# Editing a minibinder against a TlpA family disulfide reductase

The binder covers a patch of helices and neighbouring loops where exposed aromatic and valine side chains lie between a glycine-rich stretch and a run of glutamates. This surface belongs to a TlpA family protein disulfide reductase from Actinomycetes.

Target sequence: MTSIDGQQISLPAAGKPTAVFFFSVGCGECVGGVRSLGEAAASAEDNGTDAQFLAVDMDPREPKETIEGFMEYVEAEHVPAAIDEGAVLSQRFDVAALSTLIIVDADGKVTFRATDPAADTIVAELEKAGA

Starting binder, 72 residues: SARRRRMNARERAFPEVMLALYQGLQRRGFERQAEELLEDYAEVMRELPLSAEELRRRGRAIFRRYGRYLRQ

This is the structural model for those sequences.
Amino acid sequence: MTSIDGQQISLPAAGKPTAVFFFSVGCGECVGGVRSLGEAAASAEDNGTDAQFLAVDMDPREPKETIEGFMEYVEAEHVPAAIDEGAVLSQRFDVAALSTLIIVDADGKVTFRATDPAADTIVAELEKAGA
Amino acid sequence: SARRRRMNARERAFPEVMLALYQGLQRRGFERQAEELLEDYAEVMRELPLSAEELRRRGRAIFRRYGRYLRQ
């Protein structure tokens, strides 16, 4: 799949787990969860935790520039963002609600699913999943 | 500047992102903070045009101030 800035992204990721947060810009309550995802990604990089991070916008009508600005304002611009065109990822992983975080291990299995988890929870669950 | 004004992509995105933050505050019952956000938003809008870097800095400051109210 391809992020909004053209980065190629494999899900599942080869040899490591992925934390995926489902959001939209119009979901005001999603702000906290996207910030937590960004903090988890920064913590993982600092600590050498081998994991992939992805923010998935569930509203395909939201312009790429709006998503980009949102990610910058919440300080999560280091996390790739993608649009869930055709609800493919939402259907594949059975995600029905905004503010949902899942962790997908290297085999494609969902090992964790929560609403709006804190950054330290995200990192801990990634480690359990093989990071 | 009194010249013709065209909003860049960041300027077009800023109101939408601030609306999302405002609605989140209201839904959580933080009405005072939501009203304060509107004043911060209006100040930024009166200063346009701003460079992309300056608008990023202003948006980040707003999110640092109000985003803590949207944590679980």
């Amino acid at each position: 799949m391809t992020s909004i800035d053209g980065q190629q992204i494999s899900l599942p990721a080869a040899g490591k787990p992925t934390a995926v947060f489902f959001f939209s810009v119009g979901c005001g309550e999603c702000v906290g969860g996207v910030r937590s995802l960004g903090e988890a990604a920064a913590s993982a990089e600092d600590n050498g935790t081998d994991a992939q991070f992805l923010a998935v916008d569930m509203d395909p009508r939201e312009p790429k520039e709006t998503i980009e600005g949102f990610m910058e304002y919440v300080e999560a611009e280091h996390v790739p963002a993608a649009i869930d065109e055709g609800a493919v990822l939402s259907q594949r992983f059975d995600v029905a609600a905004l503010s949902t975080l899942i962790i997908v291990d290297a085999d494609g299995k969902v090992t964790f699913r929560a609403t709006d988890p804190a950054a330290d929870t995200i990192v801990a669950e990634l480690e359990k999943a093989g990071a | 500047s009194a010249r013709r004004r065209r909003m860049n992509a960041r300027e077009r995105a800023f109101p939408e992102v601030m609306l999302a933050l405002y609605q989140g505050l209201q839904r959580r019952g933080f009405e005072r903070q939501a009203e304060e956000l509107l004043e911060d938003y209006a100040e930024v809008m009166r200063e346009l045009p701003l460079s992309a870097e300056e608008l990023r800095r202003r948006g980040r400051a707003i999110f640092r101030r109000y985003g803590r109210y949207l944590r679980q």

All structures and binding changes here come from computer prediction, with nothing measured at the bench.

The binder docks mainly through helices 1 and 3. Its Phe14, Val17 and Phe63 gather around target Tyr73, while several of its arginines pair with target glutamates. Each trial edits the current lead, the best design so far. Residues are the binder's unless marked as the target's.

## Trial 1: Gly24Ser and Arg68Glu

Serine goes in place of Gly24, which grazes target Gly28 and Glu29 from helix 1, and glutamate in place of Arg68, which has no steady partner on helix 3. The variant scores far above the start and becomes the current lead.

Ser24 packs against target Gly28 and hydrogen-bonds to its backbone, which a glycine leaves accessible. Glu68 forms a salt bridge with target Arg35, and the Phe63 backbone gains a hydrogen bond to that same arginine. Either the new polar anchor or the better charge match could explain the gain.

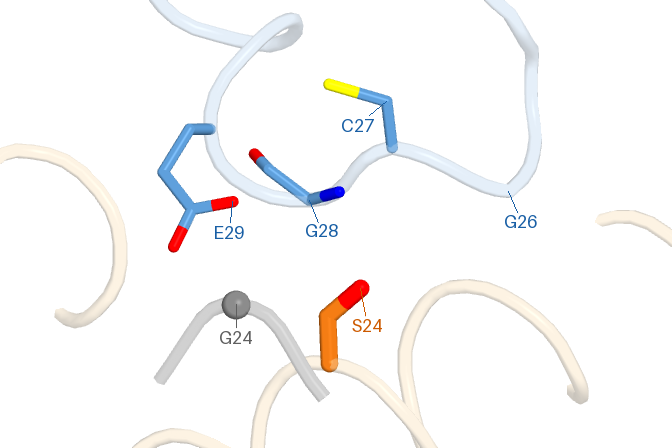
Serine in place of Gly24 beside target Gly26 to Glu29, with the old residue gray, the new one orange and the target blue. Only one of the repeated predictions is pictured each time, with dashes for its possible hydrogen bonds; the text goes by what most predictions agree on, which may be fewer bonds.

## Trial 2: Ala9Pro and Pro15Arg

Helix 1 takes proline in place of Ala9, which rests on target Glu65, and arginine in place of Pro15, which makes no lasting contact. The pair is predicted to stabilize the complex, and both edits join the current lead.

Pro9 still rests on target Glu65 and Arg15 finds no partner, so contacts do not explain the result. Removing a proline from within the helix may help it hold its shape.

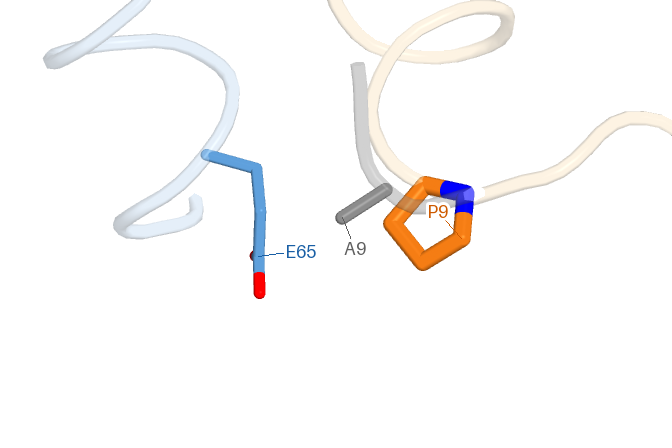
Proline in place of Ala9, next to target Glu65.

## Trial 3: Phe14Tyr and Leu70Phe

This trial puts tyrosine in place of Phe14, which lies against target Tyr73, and phenylalanine in place of Leu70, now against target Gly28. It scores below the current lead.

Tyr14 keeps its partner and Phe70 reaches target Val31, but the hydrogen bonds from Arg27 to target Gly26 and from Phe63 to target Arg35 disappear. The added bulk may nudge these polar contacts apart.

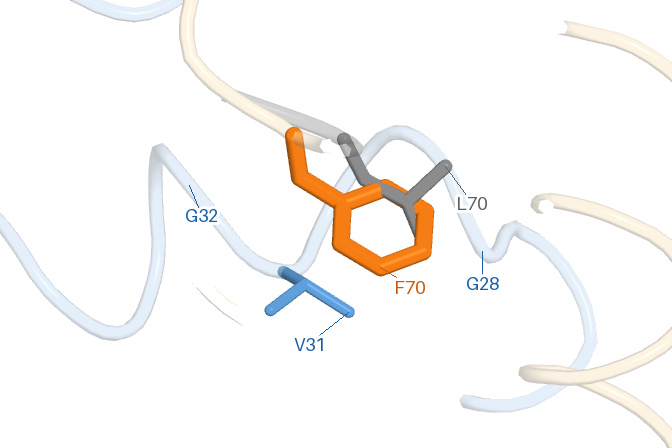
Phenylalanine in place of Leu70, near target Gly28, Val31 and Gly32.

## Trial 4: Leu55Val and Arg56Glu

Helix 3 receives valine in place of Leu55, which only brushes target Tyr73, and glutamate in place of Arg56, which leans on target Glu72. The edits are predicted to destabilize the complex severely.

No reliable docking emerges. Glutamate would bring negative charge to an acidic patch, and valine suits a helix less well than leucine, so both may contribute.

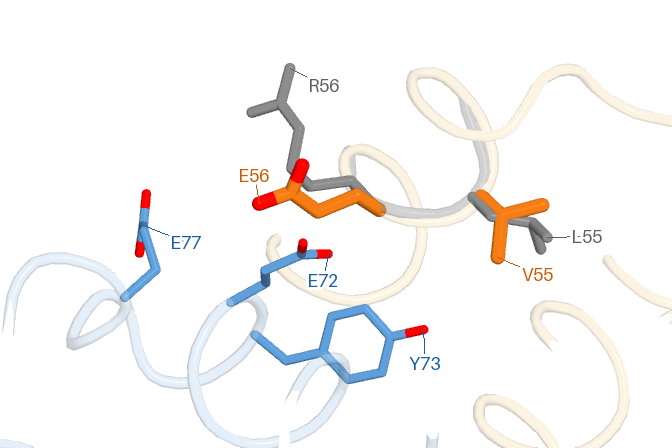
Glutamate in place of Arg56 and valine in place of Leu55, overlaid on the earlier pose near target Glu72, Tyr73 and Glu77.

## Trial 5: Ser24Lys and Leu55Pro

With lysine in place of Ser24, the hydrogen-bond partner of target Gly28, and proline in place of Leu55, at the fringe of target Tyr73, the design scores far below the current lead.

Its position on the target is uncertain. Lysine is probably too long for serine's niche, and proline could break helix 3.

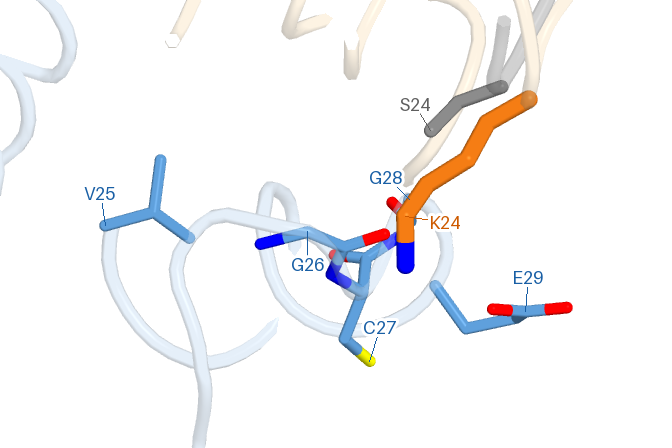
Lysine in place of Ser24, superimposed on the earlier pose beside target Val25 to Glu29.

## Trial 6: Glu16Arg and Ala20Arg

Arginine goes in place of both Glu16, which skims target Thr66, and Ala20, which sits on target Val25. The variant scores about level with the current lead and is not kept.

Arg16 lies against target Pro63 and Thr66, and Arg20 against target Val25 and Gly26. This edge seems to have room for long side chains, though the extra contact brings no predicted benefit.

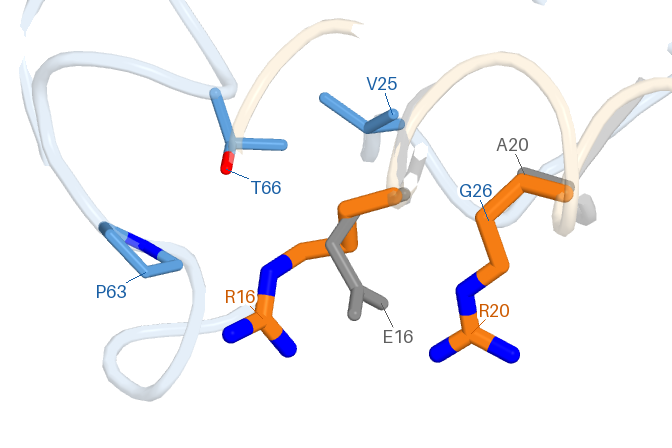
Arginines in place of Glu16 and Ala20, with target Val25, Gly26, Pro63 and Thr66.

## Trial 7: Phe14Met and Arg60Asn

Here the edits are methionine in place of Phe14 and asparagine in place of Arg60. Both old residues touch target Tyr73, and Arg60 also hydrogen-bonds to the target's Glu72 backbone, lies along its Glu75 and pairs with its Glu77. The result scores far below the current lead.

Met14 still meets target Tyr73, and Asn60 bonds to the backbones of target Glu72 and Tyr73, but the salt bridge is gone. Losing that charge is a likely cost, as is losing the ring at 14.

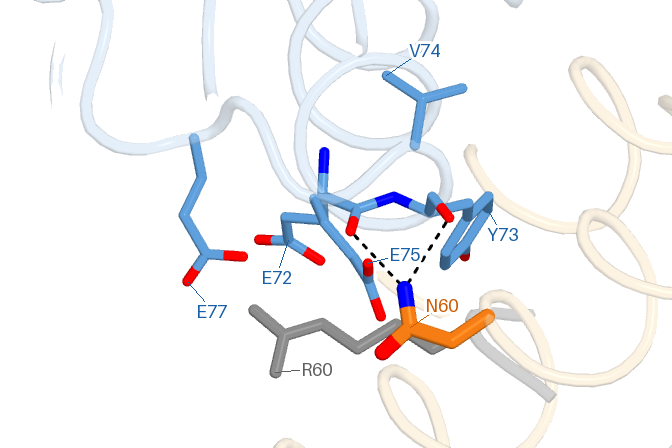
Asparagine in place of Arg60, facing target Glu72 to Glu75 and Glu77.

## Trial 8: Ala13Ser and Arg27Ser

Serine stands in place of both Ala13, which touches target Glu65, and Arg27, which hydrogen-bonds to the backbone of target Gly26. Together they are predicted to destabilize the complex.

Ser13 keeps its contact, but Ser27 holds nothing steadily and Pro9 leaves target Glu65. The shorter reach at 27 may matter, or two serines may weaken helix 1.

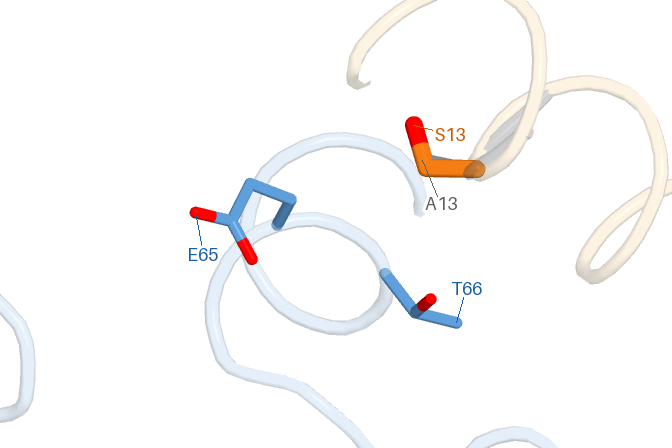
Serine in place of Ala13, beside target Glu65 and Thr66.

## Trial 9: Arg64Ile and Leu70Ile

Isoleucine is tried in place of Arg64, salt-bridged to target Glu75, and in place of Leu70, which covers target Gly28. This design scores far below the current lead.

The binder cannot be placed with confidence. Isoleucine cannot replace the salt bridge, and two beta-branched residues may also strain helix 3.

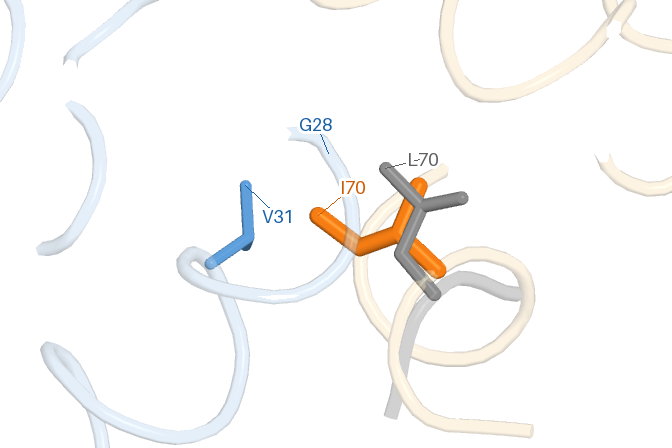
Isoleucine in place of Leu70, laid onto the earlier pose near target Gly28 and Val31.

## Trial 10: Arg10Leu and Leu70Glu

Leucine in place of Arg10, the salt-bridge partner of target Glu72, comes with glutamate in place of Leu70, over target Gly28. The combination is predicted to destabilize the complex greatly.

The binder shifts. Leu10 meets target Tyr73 through packing and a backbone hydrogen bond, Met18 leaves that ring, and Glu70 only skims target Gly28, Val31 and Gly32. A lost ion pair and a charge beside a nonpolar patch are both plausible causes.

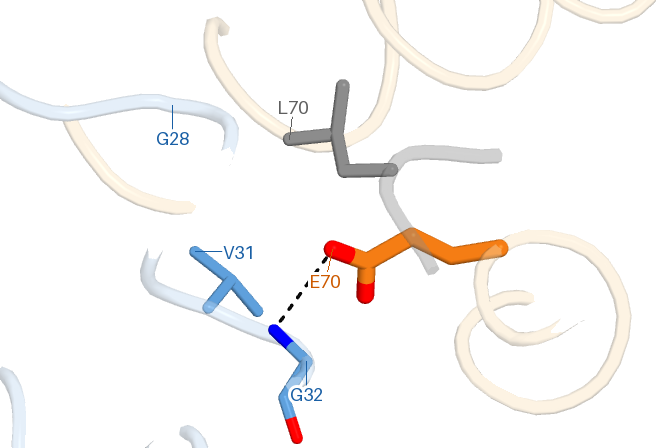
Glutamate in place of Leu70, by target Gly28, Val31 and Gly32.

## Trial 11: Ala13Leu and Arg64Gln

The binder takes leucine in place of Ala13, against target Glu65, and glutamine in place of Arg64, paired with target Glu75. It scores far below the current lead.

There is no dependable model of the complex. Leucine may crowd the target helix, while glutamine, though polar, lacks the charge for a salt bridge.

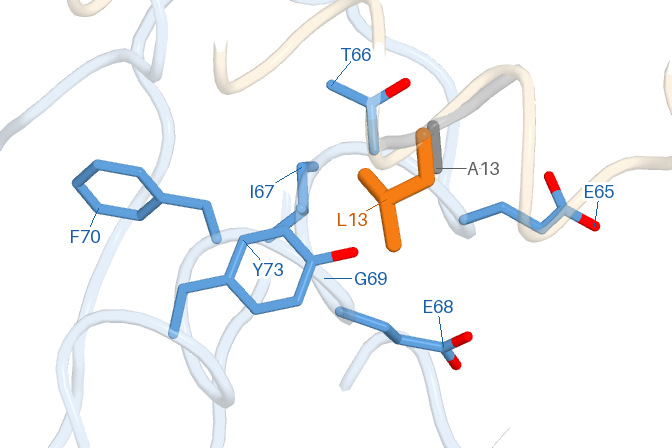
Leucine in place of Ala13, overlaid on the earlier pose against target Glu65 to Phe70 and Tyr73.

## Trial 12: Arg10Lys and Leu55Phe

This trial combines lysine in place of Arg10, which pairs with target Glu72, and phenylalanine in place of Leu55, which grazes target Tyr73. A large destabilization of the complex is predicted.

Lys10 makes no steady contact, Phe55 remains marginal, and Pro9 slips off target Glu65. Positive charge alone may be insufficient at 10 without arginine's reach, although an effect of Phe55 on the fold cannot be excluded.

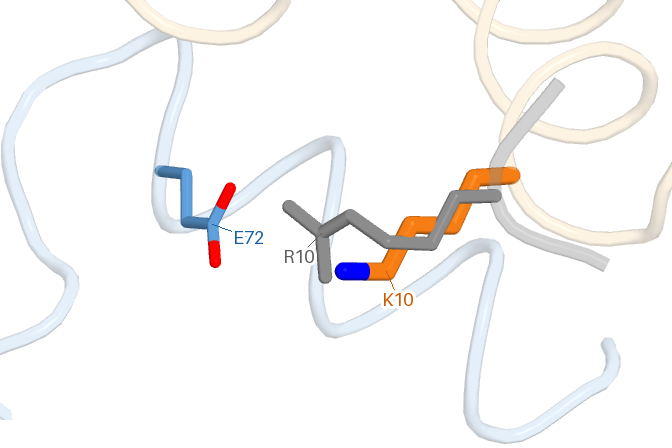
Lysine in place of Arg10, with target Glu72.

## Trial 13: Arg27Lys and Phe63Tyr

Lysine goes in place of Arg27, bonded to the target's Gly26 backbone, and tyrosine in place of Phe63, nestled among target Val31, Phe70, Tyr73 and Val74. Predicted stability is essentially unchanged, and the current lead stays.

Tyr63 keeps those packing partners but loses the backbone hydrogen bond to target Arg35, and Lys27 has no steady partner. Both hydrogen bonds therefore look dispensable while an aromatic ring fills the site.

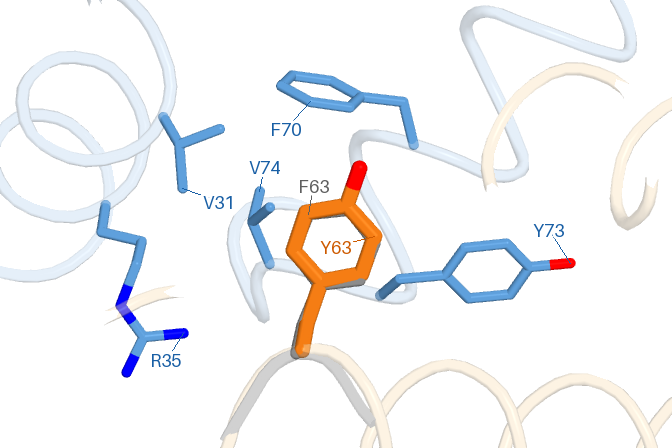
Tyrosine in place of Phe63, among target Val31, Arg35, Phe70, Tyr73 and Val74.

## Trial 14: Ala13Val and Arg60Lys

Valine in place of Ala13, next to target Glu65, accompanies lysine in place of Arg60, which engages target Glu72, Tyr73, Glu75 and Glu77. The pair scores far below the current lead.

Lys60 keeps the salt bridge to target Glu77 but loses the backbone hydrogen bond to target Glu72. Val13 adds contact with target Thr66 as Val17 loses it. Arginine's hydrogen bonding may count beyond its charge, or valine may wedge helix 1 outward.

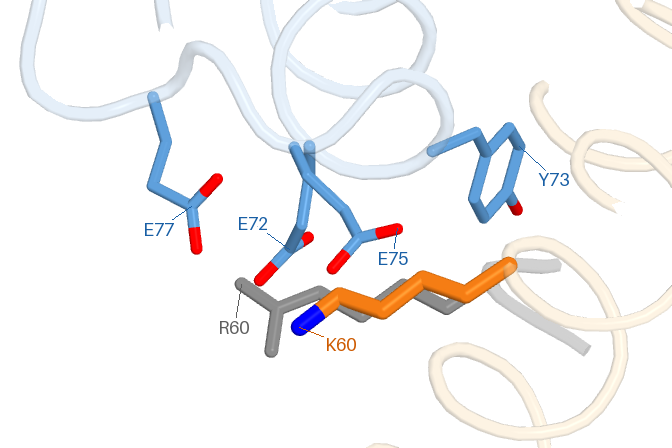
Lysine in place of Arg60, facing target Glu72, Tyr73, Glu75 and Glu77.

## Trial 15: Phe14Val and Phe63Ile

Two rings that flank target Tyr73 change together, with valine in place of Phe14 and isoleucine in place of Phe63. The edits are predicted to destabilize the complex sharply.

Both new residues still touch target Tyr73, but Ile63 misses target Val31, Phe70 and Val74, and Val17 loses target Thr66 and Tyr73. The smaller, branched side chains probably leave the hydrophobic centre underfilled.

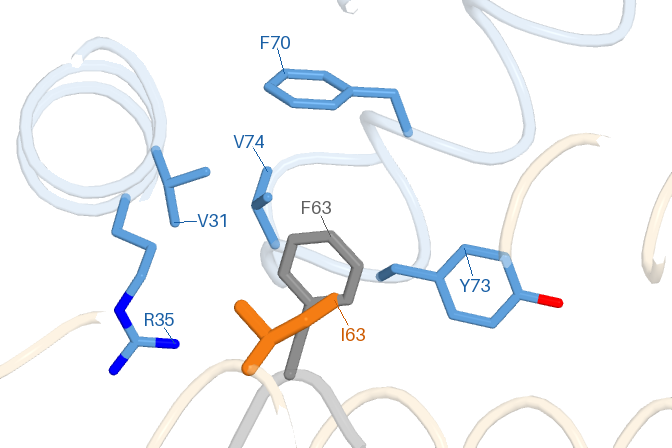
Isoleucine in place of Phe63, with target Val31, Arg35, Phe70, Tyr73 and Val74.

## Trial 16: Ala13Ile and Arg64Leu

With isoleucine in place of Ala13, which abuts target Glu65, and leucine in place of Arg64, the partner of target Glu75, the variant scores far below the current lead.

Its docking is unresolved, as with the earlier replacements of Arg64. That pattern points to the salt bridge, but every variant enlarging Ala13 also scores lower, and neither edit is tested alone.

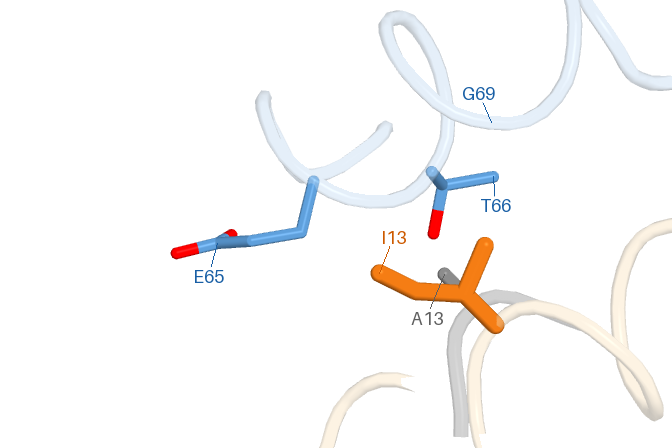
Isoleucine in place of Ala13, superimposed on the earlier pose near target Glu65, Thr66 and Gly69.

## Trial 17: Arg28Leu and Arg71Ser

Leucine goes in place of Arg28, now only brushing target Glu29, and serine in place of Arg71, a loop residue that pairs with target Glu39 while lying against the like-charged target Arg35. The design scores on a par with the current lead and is not carried forward.

Leu28 packs against target Glu29, Arg27 gains a salt bridge to that glutamate, and Ser71 just grazes target Gly32. Removing Arg71 gives up both an attraction and a repulsion, which may roughly cancel.

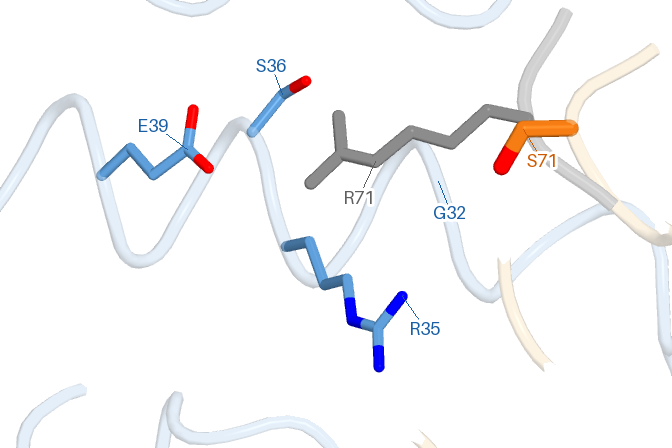
Serine in place of Arg71, near target Gly32, Arg35, Ser36 and Glu39.

## Trial 18: Arg27Leu and Glu68Tyr

The edits are leucine in place of Arg27, bonded to the backbone of target Gly26, and tyrosine in place of Glu68, paired with target Arg35. They are predicted to destabilize the complex heavily.

No trustworthy arrangement is found. Since the Arg27 hydrogen bond seems expendable in trial 13, suspicion falls on losing the Glu68 salt bridge, though leucine could carry its own cost.

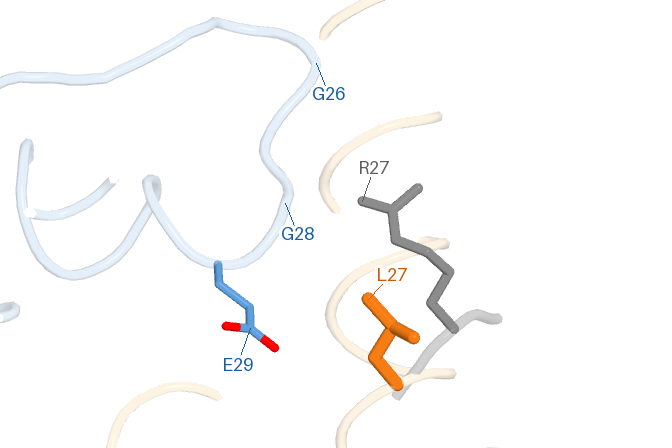
Leucine in place of Arg27, by target Gly26, Gly28 and Glu29.

## Trial 19: Arg60Tyr and Gly67Trp

Helix 3 takes tyrosine in place of Arg60, which spans target Glu72, Tyr73, Glu75 and Glu77, and tryptophan in place of Gly67, in faint contact with target Val31 and Arg35. The variant scores far below the current lead.

The binder finds no convincing seat. Tyrosine removes the charge at 60, and tryptophan probably cannot fit where glycine lets the helix approach the target.

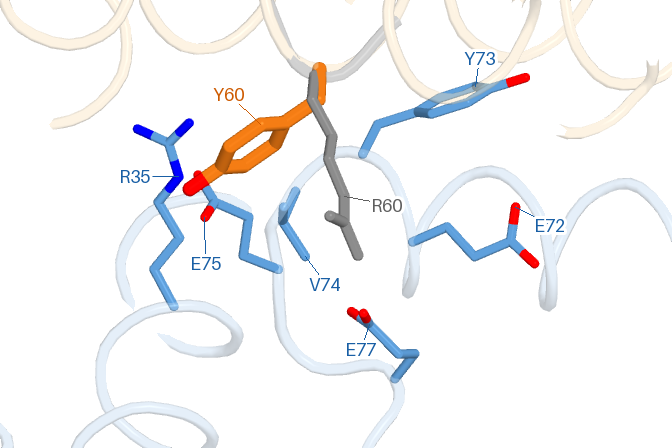
Tyrosine in place of Arg60, laid onto the earlier pose near target Arg35, Glu72 to Glu75 and Glu77.

## The design with Ser24, Glu68, Pro9 and Arg15

The best design overall comes from trial 2. It carries the four edits of the first two trials, scores far above the start and has a confidently predicted interface.

Final sequence: SARRRRMNPRERAFREVMLALYQSLQRRGFERQAEELLEDYAEVMRELPLSAEELRRRGRAIFRRYGEYLRQ

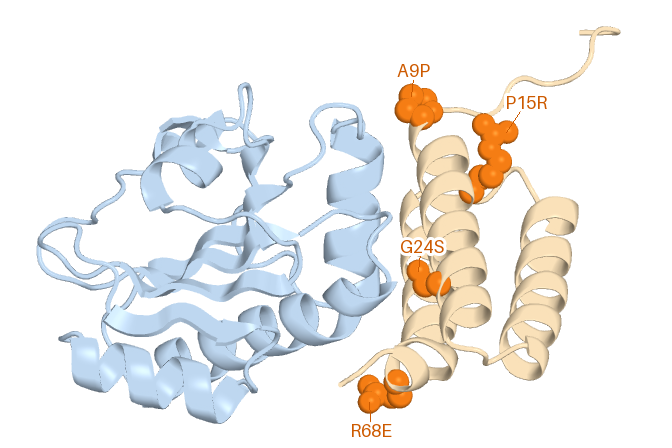
The whole final complex, with the target pale blue, the binder pale orange and the side chains that differ from the start as orange spheres.

## What this target wants

Because the edits come in pairs, preferences at single positions remain inferences. The predictions favor a well-filled hydrophobic centre over target Val31, Phe70, Tyr73 and Val74, supplied by Phe14, Val17, Met18 and either phenylalanine or tyrosine at binder position 63.

Around that centre they favor locally matched charges: arginines at binder positions 10, 56, 60 and 64 facing target Glu72, Glu75 and Glu77, and glutamate at 68 facing target Arg35. Where the chains approach closely, they favor small residues, namely Ala13, Gly67 and a serine at 24 that can bond to the target backbone. Pro9 and Arg15 are favored as a pair, while binder positions 16, 20, 28 and 71 appear more forgiving.

The predictions argue against trading the arginines at 10, 60 and 64 for neutral residues, or even for lysine at 10 or 60. They also discourage acid at 56, bulk at the close approaches, smaller side chains at 14 and 63, replacing Leu70, and proline within helix 3.